Mutations in a nanobody modelled against a PqqD family protein

The nanobody covers a surface of the target, a PqqD family protein from Bacillota, where the edge of a β-strand and its flanking loops lie beside a largely hydrophobic patch between helices. All structures and effects on binding described here come from computation rather than experiment.

Target sequence: MRLIEDHILRRVHGNVVLVPLSDNETDFKGMIVLNHSGEFVCRMLQQDTNRERLIEGLALEYEMKPEQVAADLDAFLSELDACHILIR

Starting nanobody sequence: QVQLQESGGGLVQAGGSLRLSCAASGRLSIFKLLGWYRQAPGKERELVATIDSDGDTDYADSVRGRFTIARDNAKNTVYLQMNSLNPEDTAVYYCNAIREGRGLGIQFEYWGQGTQVTVSS

Folding the sequences together gives this model.
């Protein structure tokens, strides 16, 4: 899974946002404001990855057990999938 | 997918009034913050007014006392009442909405397409 090419990470006033390229056609016309963990996941999603690698990455980065992060990751991926910006 | 559509823009004489509407395709109750921004030619987009889920409002100094933001949850519509308009209010006005996303503390920010307001002397 990875992000579609039509969305990029940008820094705006100290926040990291996931935004459409200005001249692209997508269903989602807004932007997603990310915290540190959301940014971490979206940077991994710039290349092909999978749920297991994302869980492992988050667990390692934030010194948490995989089961502690799995539900929040699944909810986050579901939000991206609903916006049609996630390629499975 | 949330979509925002502005209406009510147009040409108005200085000193006049205009009411903008922003219709949401979903429930307004999901948004923690709703607002209006504007962008004049050659200028950066600037905040005009916001209203939060508790009904607390905030305004740019340049419009305070002249503009009023309001929400109608039953109609899924946000309004901007603009009184005592002057030529410096000429801009494209954009509706903005922010909701909390699920998981990892994310937020979703939505913008309308904009509506032109032109104030002539």
């Amino acid at each position: 899974m990875r992000l579609i090419e039509d969305h990029i990470l940008r820094r705006v006033h100290g926040n990291v946002v996931l935004v459409p390229l200005s001249d692209n056609e997508t269903d989602f016309k807004g932007m997603i404001v990310l915290n540190h963990s959301g940014e971490f996941v979206c940077r991994m999603l710039q290349q092909d990855t999978n749920r297991e690698r994302l869980i492992e990455g988050l667990a390692l980065e934030y010194e948490m057990k995989p089961e502690q992060v799995a539900a929040d990751l699944d909810a986050f991926l579901s939000e991206l999938d609903a916006c049609h910006i996630l390629i499975r | 997918q949330v979509q925002l559509q502005e209406s009510g823009g147009g040409l108005v004489q200085a000193g006049g009034s205009l009411r903008l509407s922003c219709a949401a395709s979903g429930r307004l109750s999901i948004f923690k913050l709703l607002g209006w921004y504007r962008q004049a030619p050659g200028k950066e987009r600037e905040l005009v007014a916001t209203i939060d889920s508790d009904g607390d409002t905030d305004y740019a100094d340049s419009v305070r006392g002249r503009f009023t933001i309001a929400r109608d949850n039953a109609k899924n519509t946000v309004y901007l009442q603009m009184n005592s308009l002057n030529p410096e209010d000429t801009a494209v006005y954009y509706c903005n909405a922010i909701r909390e996303g699920r998981g990892l503390g994310i937020q979703f920010e939505y913008w309308g397409q904009g509506t032109q307001v032109t104030v002539s002397s």

Both chains are numbered sequentially, without an antibody numbering scheme. The starting nanobody engages the target almost entirely through CDR3, from R99 to Y110. Mutations are always in the nanobody and lie in CDR3 unless noted. Each candidate is made from the running best, initially the starting design, and compared with it.

The first candidate combines R99H, Q107S and E109F. R99 forms a salt bridge with target E79, while Q107 and E109 pair their backbones with target V33 and M31, and E109 also rests against M31. Predicted binding is weaker, and no reliable pose emerges. A mostly uncharged histidine would replace the salt bridge poorly, but any of the three mutations could be responsible.

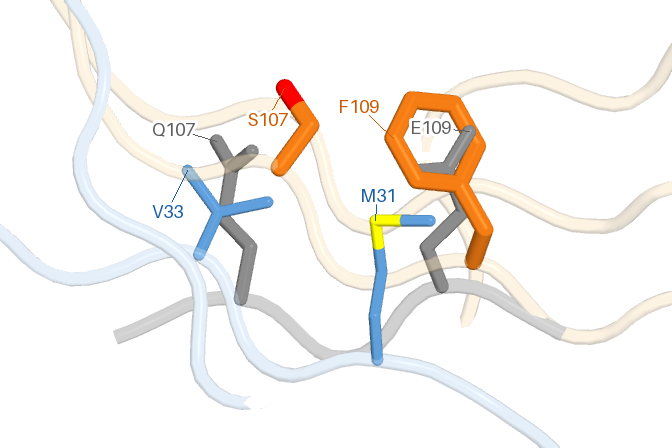
E109F and Q107S are overlaid on the earlier pose near target M31 and V33, with old side chains gray, new ones orange and target residues blue. In every panel, a dashed line is a polar contact in that particular model; some don't hold up in repeat predictions, and the text doesn't count them.

Q107L alters only the residue whose backbone is hydrogen-bonded to target V33. It is predicted to be deleterious, and the model no longer places the nanobody with confidence. Leucine can make the same backbone bond, so the contacts do not explain the loss.

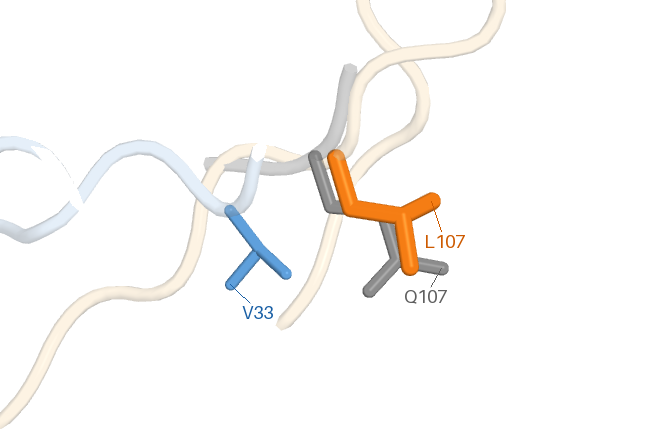
Q107L is shown with target V33.

G101T, G103L and Q107R come together. G101 grazes target E79, G103 lies lightly against target D72, A75 and F76, and Q107 pairs with the strand at V33. This candidate underperforms in silico, with an uncertain pose. Replacing two glycines may restrict the bend of the loop, although their effect cannot be separated from that of Q107R.

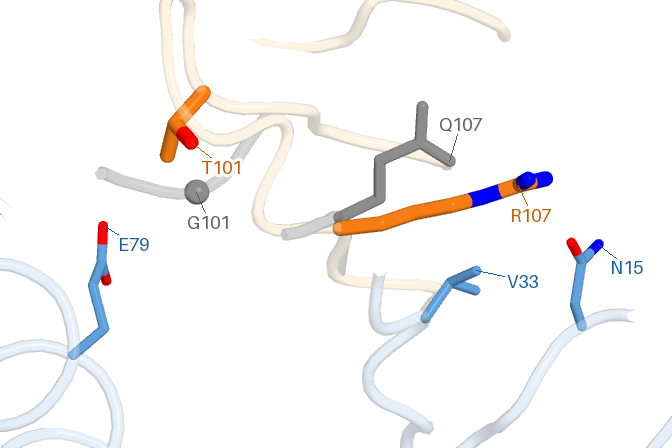
Q107R and G101T are overlaid on the earlier pose beside target N15, V33 and E79.

I106M replaces an isoleucine that sits against target I32, F76 and E79. The mutation is predicted to be neutral and is not retained. Methionine keeps those partners and reaches target L34 and L80, while nanobody Q1 gains a hydrogen bond to the backbone of target F28. The site appears to accept either hydrophobic side chain, with no evident reward for the extra reach.

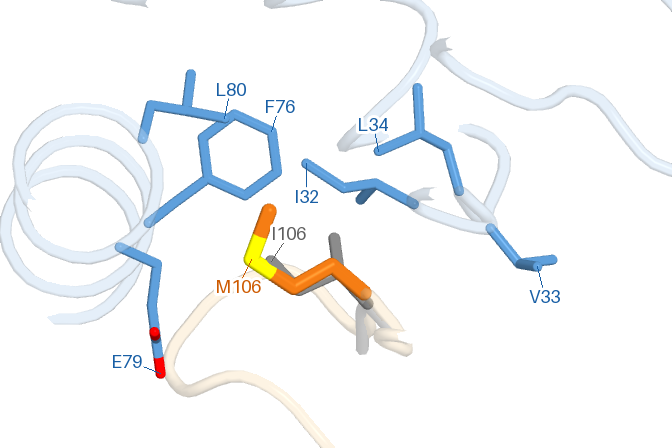
I106M is shown among target I32, V33, L34, F76, E79 and L80.

I106P changes the same isoleucine, between target I32, F76 and E79, to proline. Predicted binding weakens, and the complex is poorly defined. Proline is short, constrains the backbone and has no amide hydrogen, so it may both underfill the site and distort the segment leading into the strand pairing.

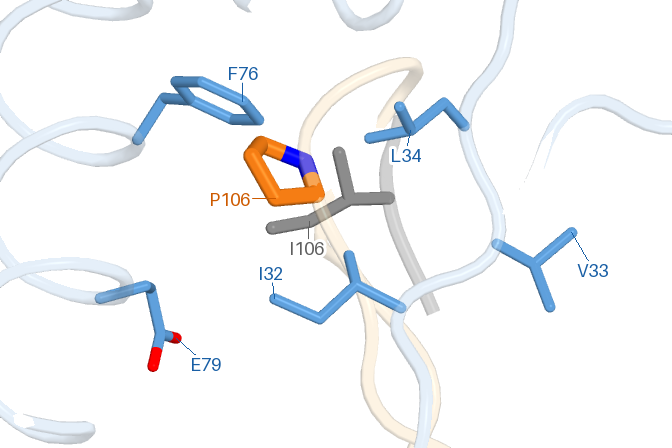
I106P is overlaid on the earlier pose among target I32, V33, L34, F76 and E79.

The next candidate pairs L104S with E109F. L104 occupies a pocket lined by target S37, G38, V41, D72 and F76, with its backbone bonded to target N35, and E109 lies along target M31. The pair is predicted to be deleterious and yields no dependable pose. A small polar serine would probably leave the pocket largely empty, though E109F may also contribute.

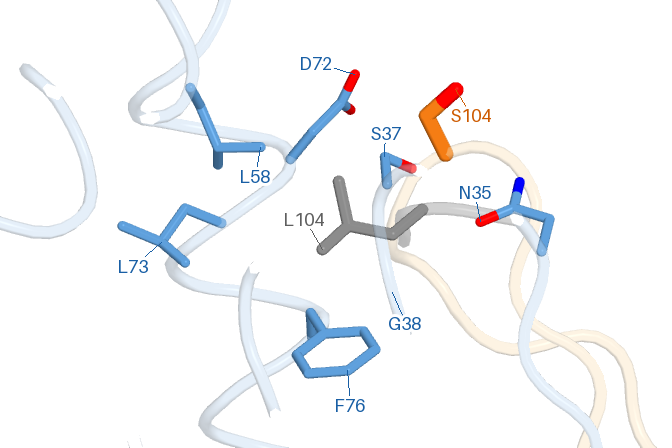
L104S is shown with target N35, S37, G38, L58, D72, L73 and F76.

L104V, made alone, shortens the leucine in that pocket between target G38, V41 and F76. It underperforms in silico, and the binding mode becomes uncertain. Hydrophobicity alone seems insufficient here, as a short, β-branched side chain may not reach far enough inside.

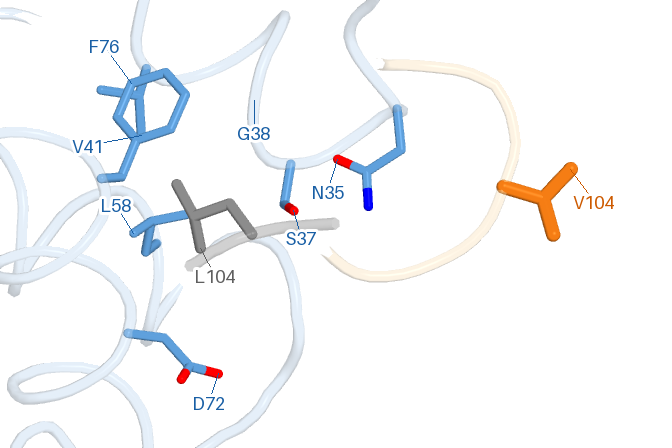
L104V is overlaid on the earlier pose near target N35, S37, G38, V41, L58, D72 and F76.

G103N is combined with F108L. G103 skims the target helix at D72, A75 and F76, and the F108 ring nestles among target F28, I32, E79 and C83. Predicted binding is weaker, with no trustworthy placement of the nanobody. Either the lost glycine or the smaller, non-aromatic side chain at 108 could account for this.

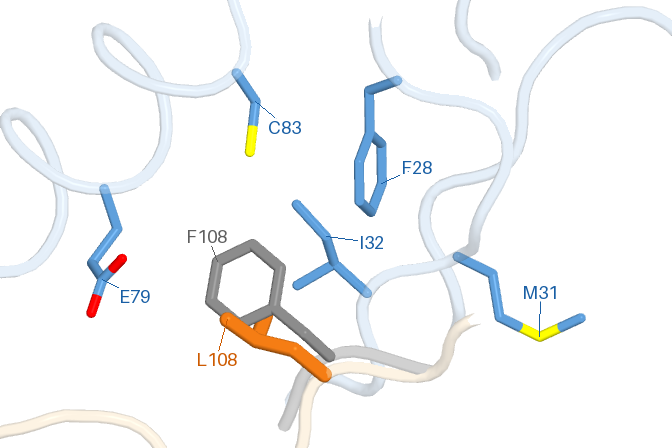
F108L is overlaid on the earlier pose among target F28, M31, I32, E79 and C83.

G103Y alone puts a large ring on the glycine next to target D72, A75 and F76. The mutation is predicted to be deleterious, and the model does not settle on a pose. Despite its scant contacts, glycine may be needed because the loop passes close to the helix or adopts a backbone shape that other residues resist.

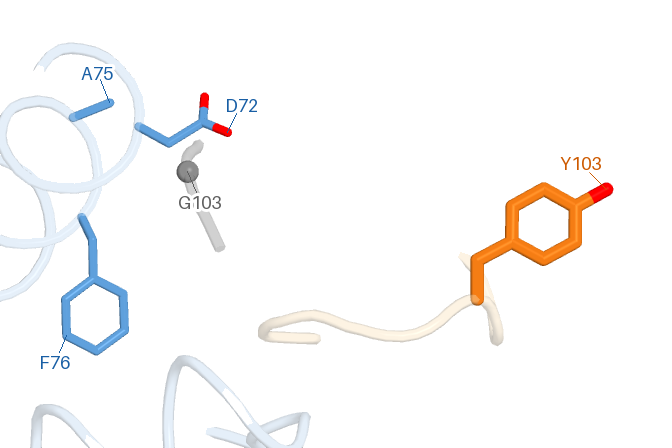
G103Y is overlaid on the earlier pose beside target D72, A75 and F76.

Another candidate carries D54G, L104Y and E109V. D54, in CDR2, has no steady contact with the target, L104 fills the pocket beside target G38 and F76, and E109 pairs with target M31. It outperforms the starting design in silico and becomes the running best. Y104 gives up the contact with target V41 but meets target L73, hydrogen-bonds to its backbone and adds a backbone-to-backbone bond with target N35. V109 preserves the M31 contacts, and G54 remains without a steady partner. Better filling of the pocket is a plausible cause, but none of the three mutations is isolated.

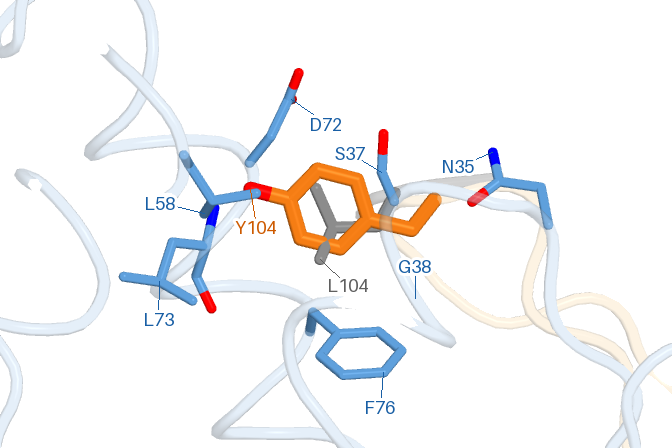
L104Y is shown with target N35, S37, G38, L58, D72, L73 and F76.

Q107Y places an aromatic ring on the residue paired with target V33. Predicted binding is essentially unchanged, and the running best stays. Y107 keeps the backbone pairing and leans on V33. Meanwhile Y104 gains target V41, L58 and a hydrogen bond to the V69 backbone but loses one of its bonds to N35, and I106 loses target I32 and F76. These gains and losses may cancel. Why tyrosine is tolerated when leucine is not remains unclear, and the two are tested in different backgrounds.

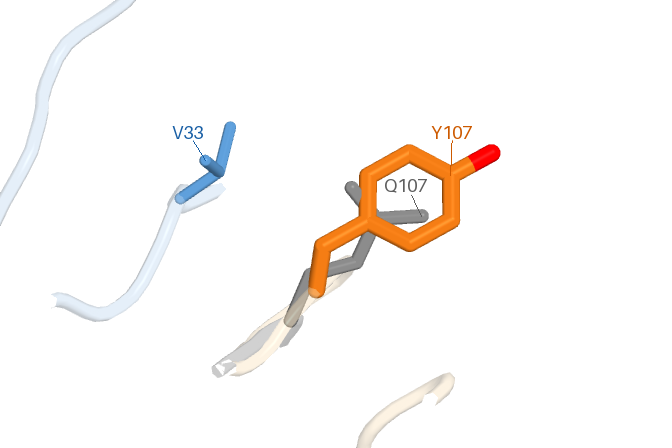
Q107Y is shown with target V33.

Y104W enlarges the pocket residue, which contacts target S37, G38, D72, L73 and F76 and hydrogen-bonds to N35 and L73. The candidate underperforms in silico. Tryptophan stays in the pocket and also touches target V41 and L58, but the L73 hydrogen bond and the backbone-to-backbone bond with N35 disappear, and I106 loses target E79. The double ring may be too bulky to fit without shifting the loop.

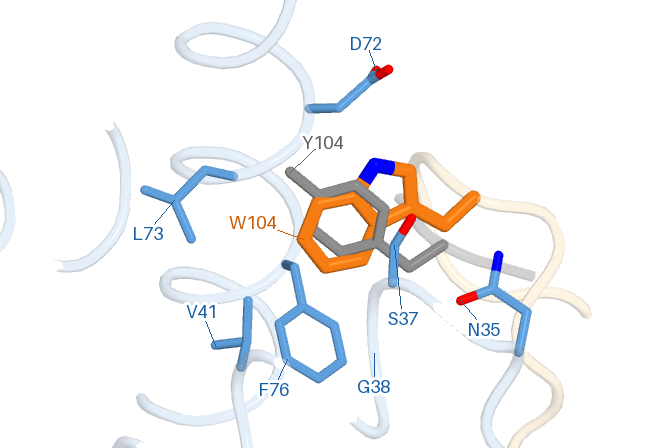
Y104W is shown with target N35, S37, G38, V41, D72, L73 and F76.

G103L and Y104F alter neighbouring residues, the glycine that brushes target D72 and F76 and the tyrosine bonded to the target L73 backbone. Predicted binding is much weaker, and no credible pose remains. Phenylalanine lacks the hydroxyl, but the earlier G103Y result makes a side chain at 103 the likelier cause.

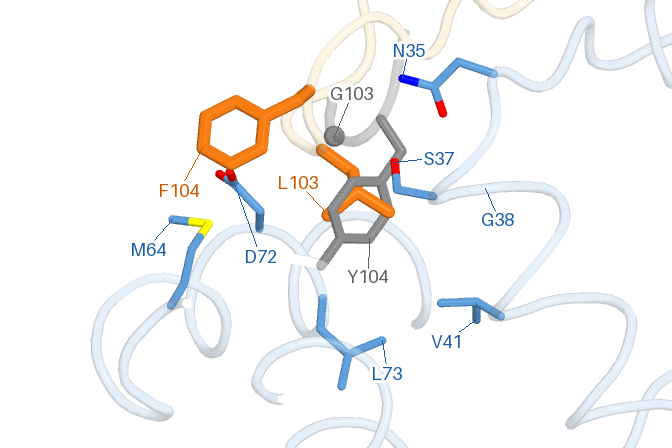
Y104F and G103L are shown with target N35, S37, G38, V41, M64, D72 and L73.

G105D adds an acidic side chain to a glycine that only just reaches target V33 and N35. It is predicted to be beneficial and is carried into the running best. D105 touches the same residues just as lightly, and Y104 loses its backbone-to-backbone bond with N35, so the contacts do not account for the gain. An effect on loop conformation is possible.

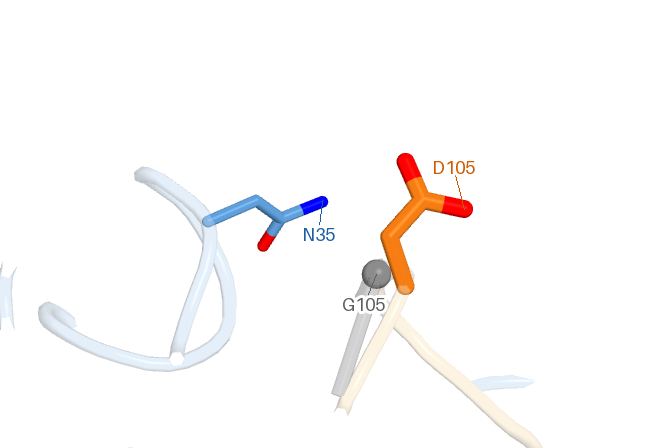
G105D is shown with target N35.

Y104R, F108W and V109R are introduced together. Y104 holds the pocket between the helices, F108 lies among target F28, I32, E79 and C83, and V109 pairs with target M31. The combination is predicted to be strongly deleterious, leaving the pose unresolved. A charge in the pocket and extra bulk at 108 are both plausible burdens, but the individual effects are unknown.

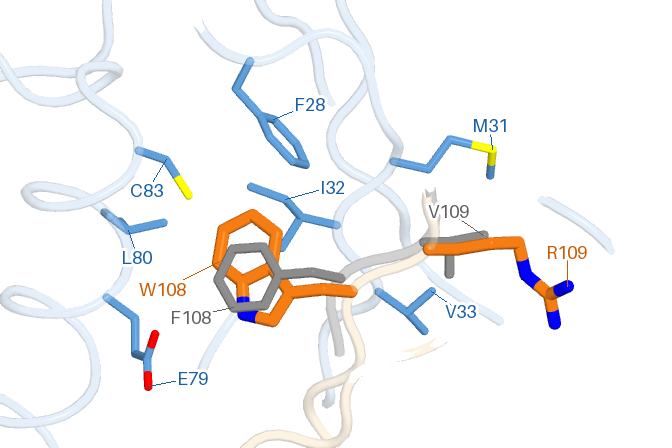
F108W and V109R are overlaid on the earlier pose near target F28, M31, I32, V33, E79, L80 and C83.

Y104R is then tested alone, replacing the ring that lies against target G38, D72, L73 and F76. It underperforms by a wide margin in silico, again without a convincing pose. Although target D72 is nearby, burying a charged group among hydrophobic residues probably costs more than a salt bridge could return. This mutation could by itself explain the preceding result.

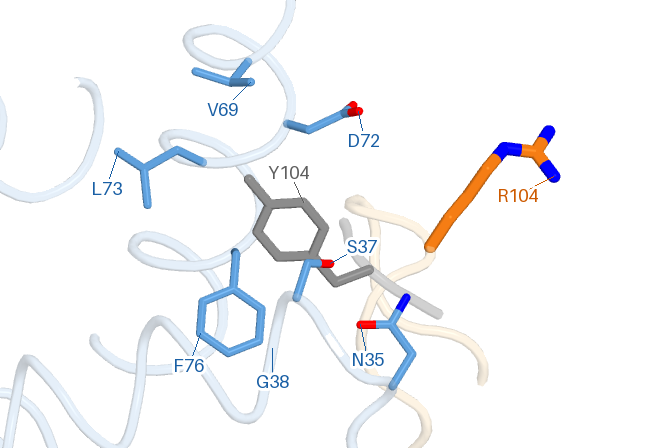
Y104R is shown with target N35, S37, G38, V69, D72, L73 and F76.

R102N accompanies G103S. In the running best, the R102 backbone hydrogen-bonds to target E79, and G103 passes close to target D72, A75 and F76. Predicted binding is far weaker, and the nanobody's position is uncertain. Asparagine removes a positive charge near E79, and even serine may disturb the turn at 103, but the two effects are not separated.

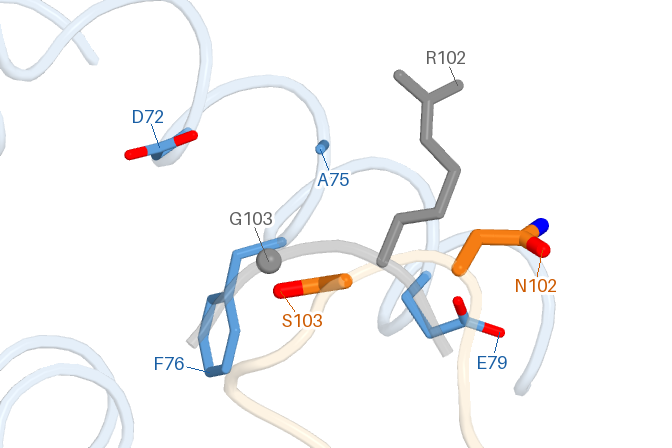
G103S and R102N are shown with target D72, A75, F76 and E79.

Y104F is paired with I106M. Y104 sits in the pocket, bonded to target N35 and the L73 backbone, while I106 contacts target I32, L34, F76 and E79. Predicted binding is stronger, and this candidate becomes the running best. F104 loses the L73 hydrogen bond but keeps the other contacts and reaches target L58. M106 keeps all but L34, and R102 gains a backbone-to-backbone bond with target F76. The hydroxyl thus appears dispensable, which further implicates G103L in the earlier pairing with Y104F. I106M alone is neutral in the starting design, so the gain may come from the phenylalanine or from the two side chains fitting together.

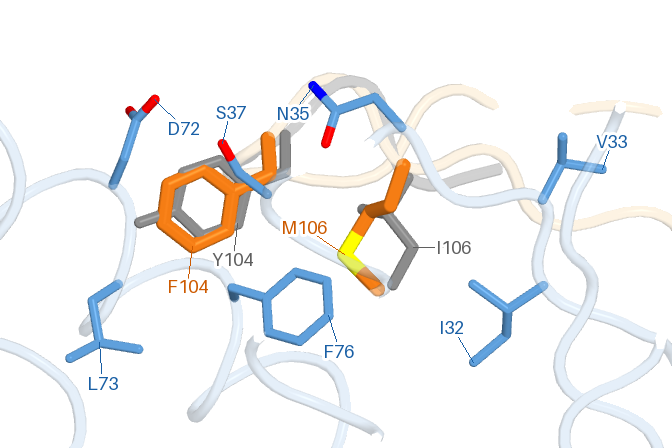
Y104F and I106M are shown with target I32, V33, N35, S37, D72, L73 and F76.

This last candidate is the overall best and differs from the start by D54G, L104F, G105D, I106M and E109V. Its predicted binding is far stronger than that of the starting design, and its interface is modelled with moderate confidence.

Final nanobody sequence: QVQLQESGGGLVQAGGSLRLSCAASGRLSIFKLLGWYRQAPGKERELVATIDSGGDTDYADSVRGRFTIARDNAKNTVYLQMNSLNPEDTAVYYCNAIREGRGFDMQFVYWGQGTQVTVSS

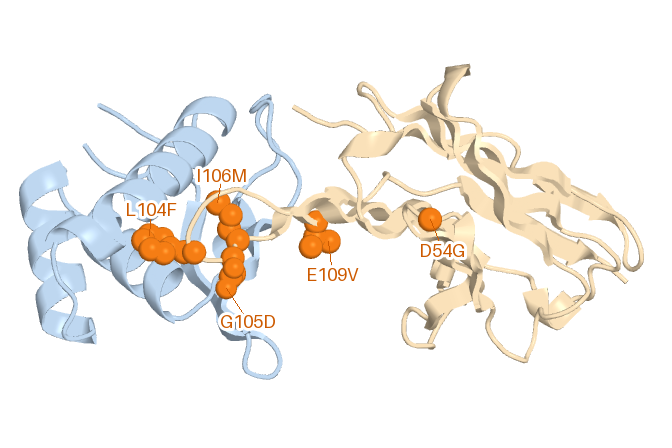
The final complex is shown with the target pale blue, the nanobody pale orange and the side chains that differ from the start as orange spheres.

For this target, the predictions favor a CDR3 that pairs with the exposed strand and fills the adjacent hydrophobic patch. Position 104 is best served by a single aromatic ring, phenylalanine or tyrosine, in the pocket around target G38, L73 and F76. Valine and tryptophan fare worse there, and arginine far worse. Position 106 suits methionine or isoleucine against target I32 and F76, but not proline. The backbones of 107 and 109 carry the pairing with target V33 and M31, with glutamine or tyrosine, but not leucine, accepted at 107 and valine or glutamate at 109. F108 against target F28 and C83, and R99 and R102 beside target E79, are worth keeping, although none is mutated alone. Aspartate is favored over glycine at 105 for reasons that remain unclear, whereas glycine is best left at 103, since every candidate that replaces it has weaker predicted binding.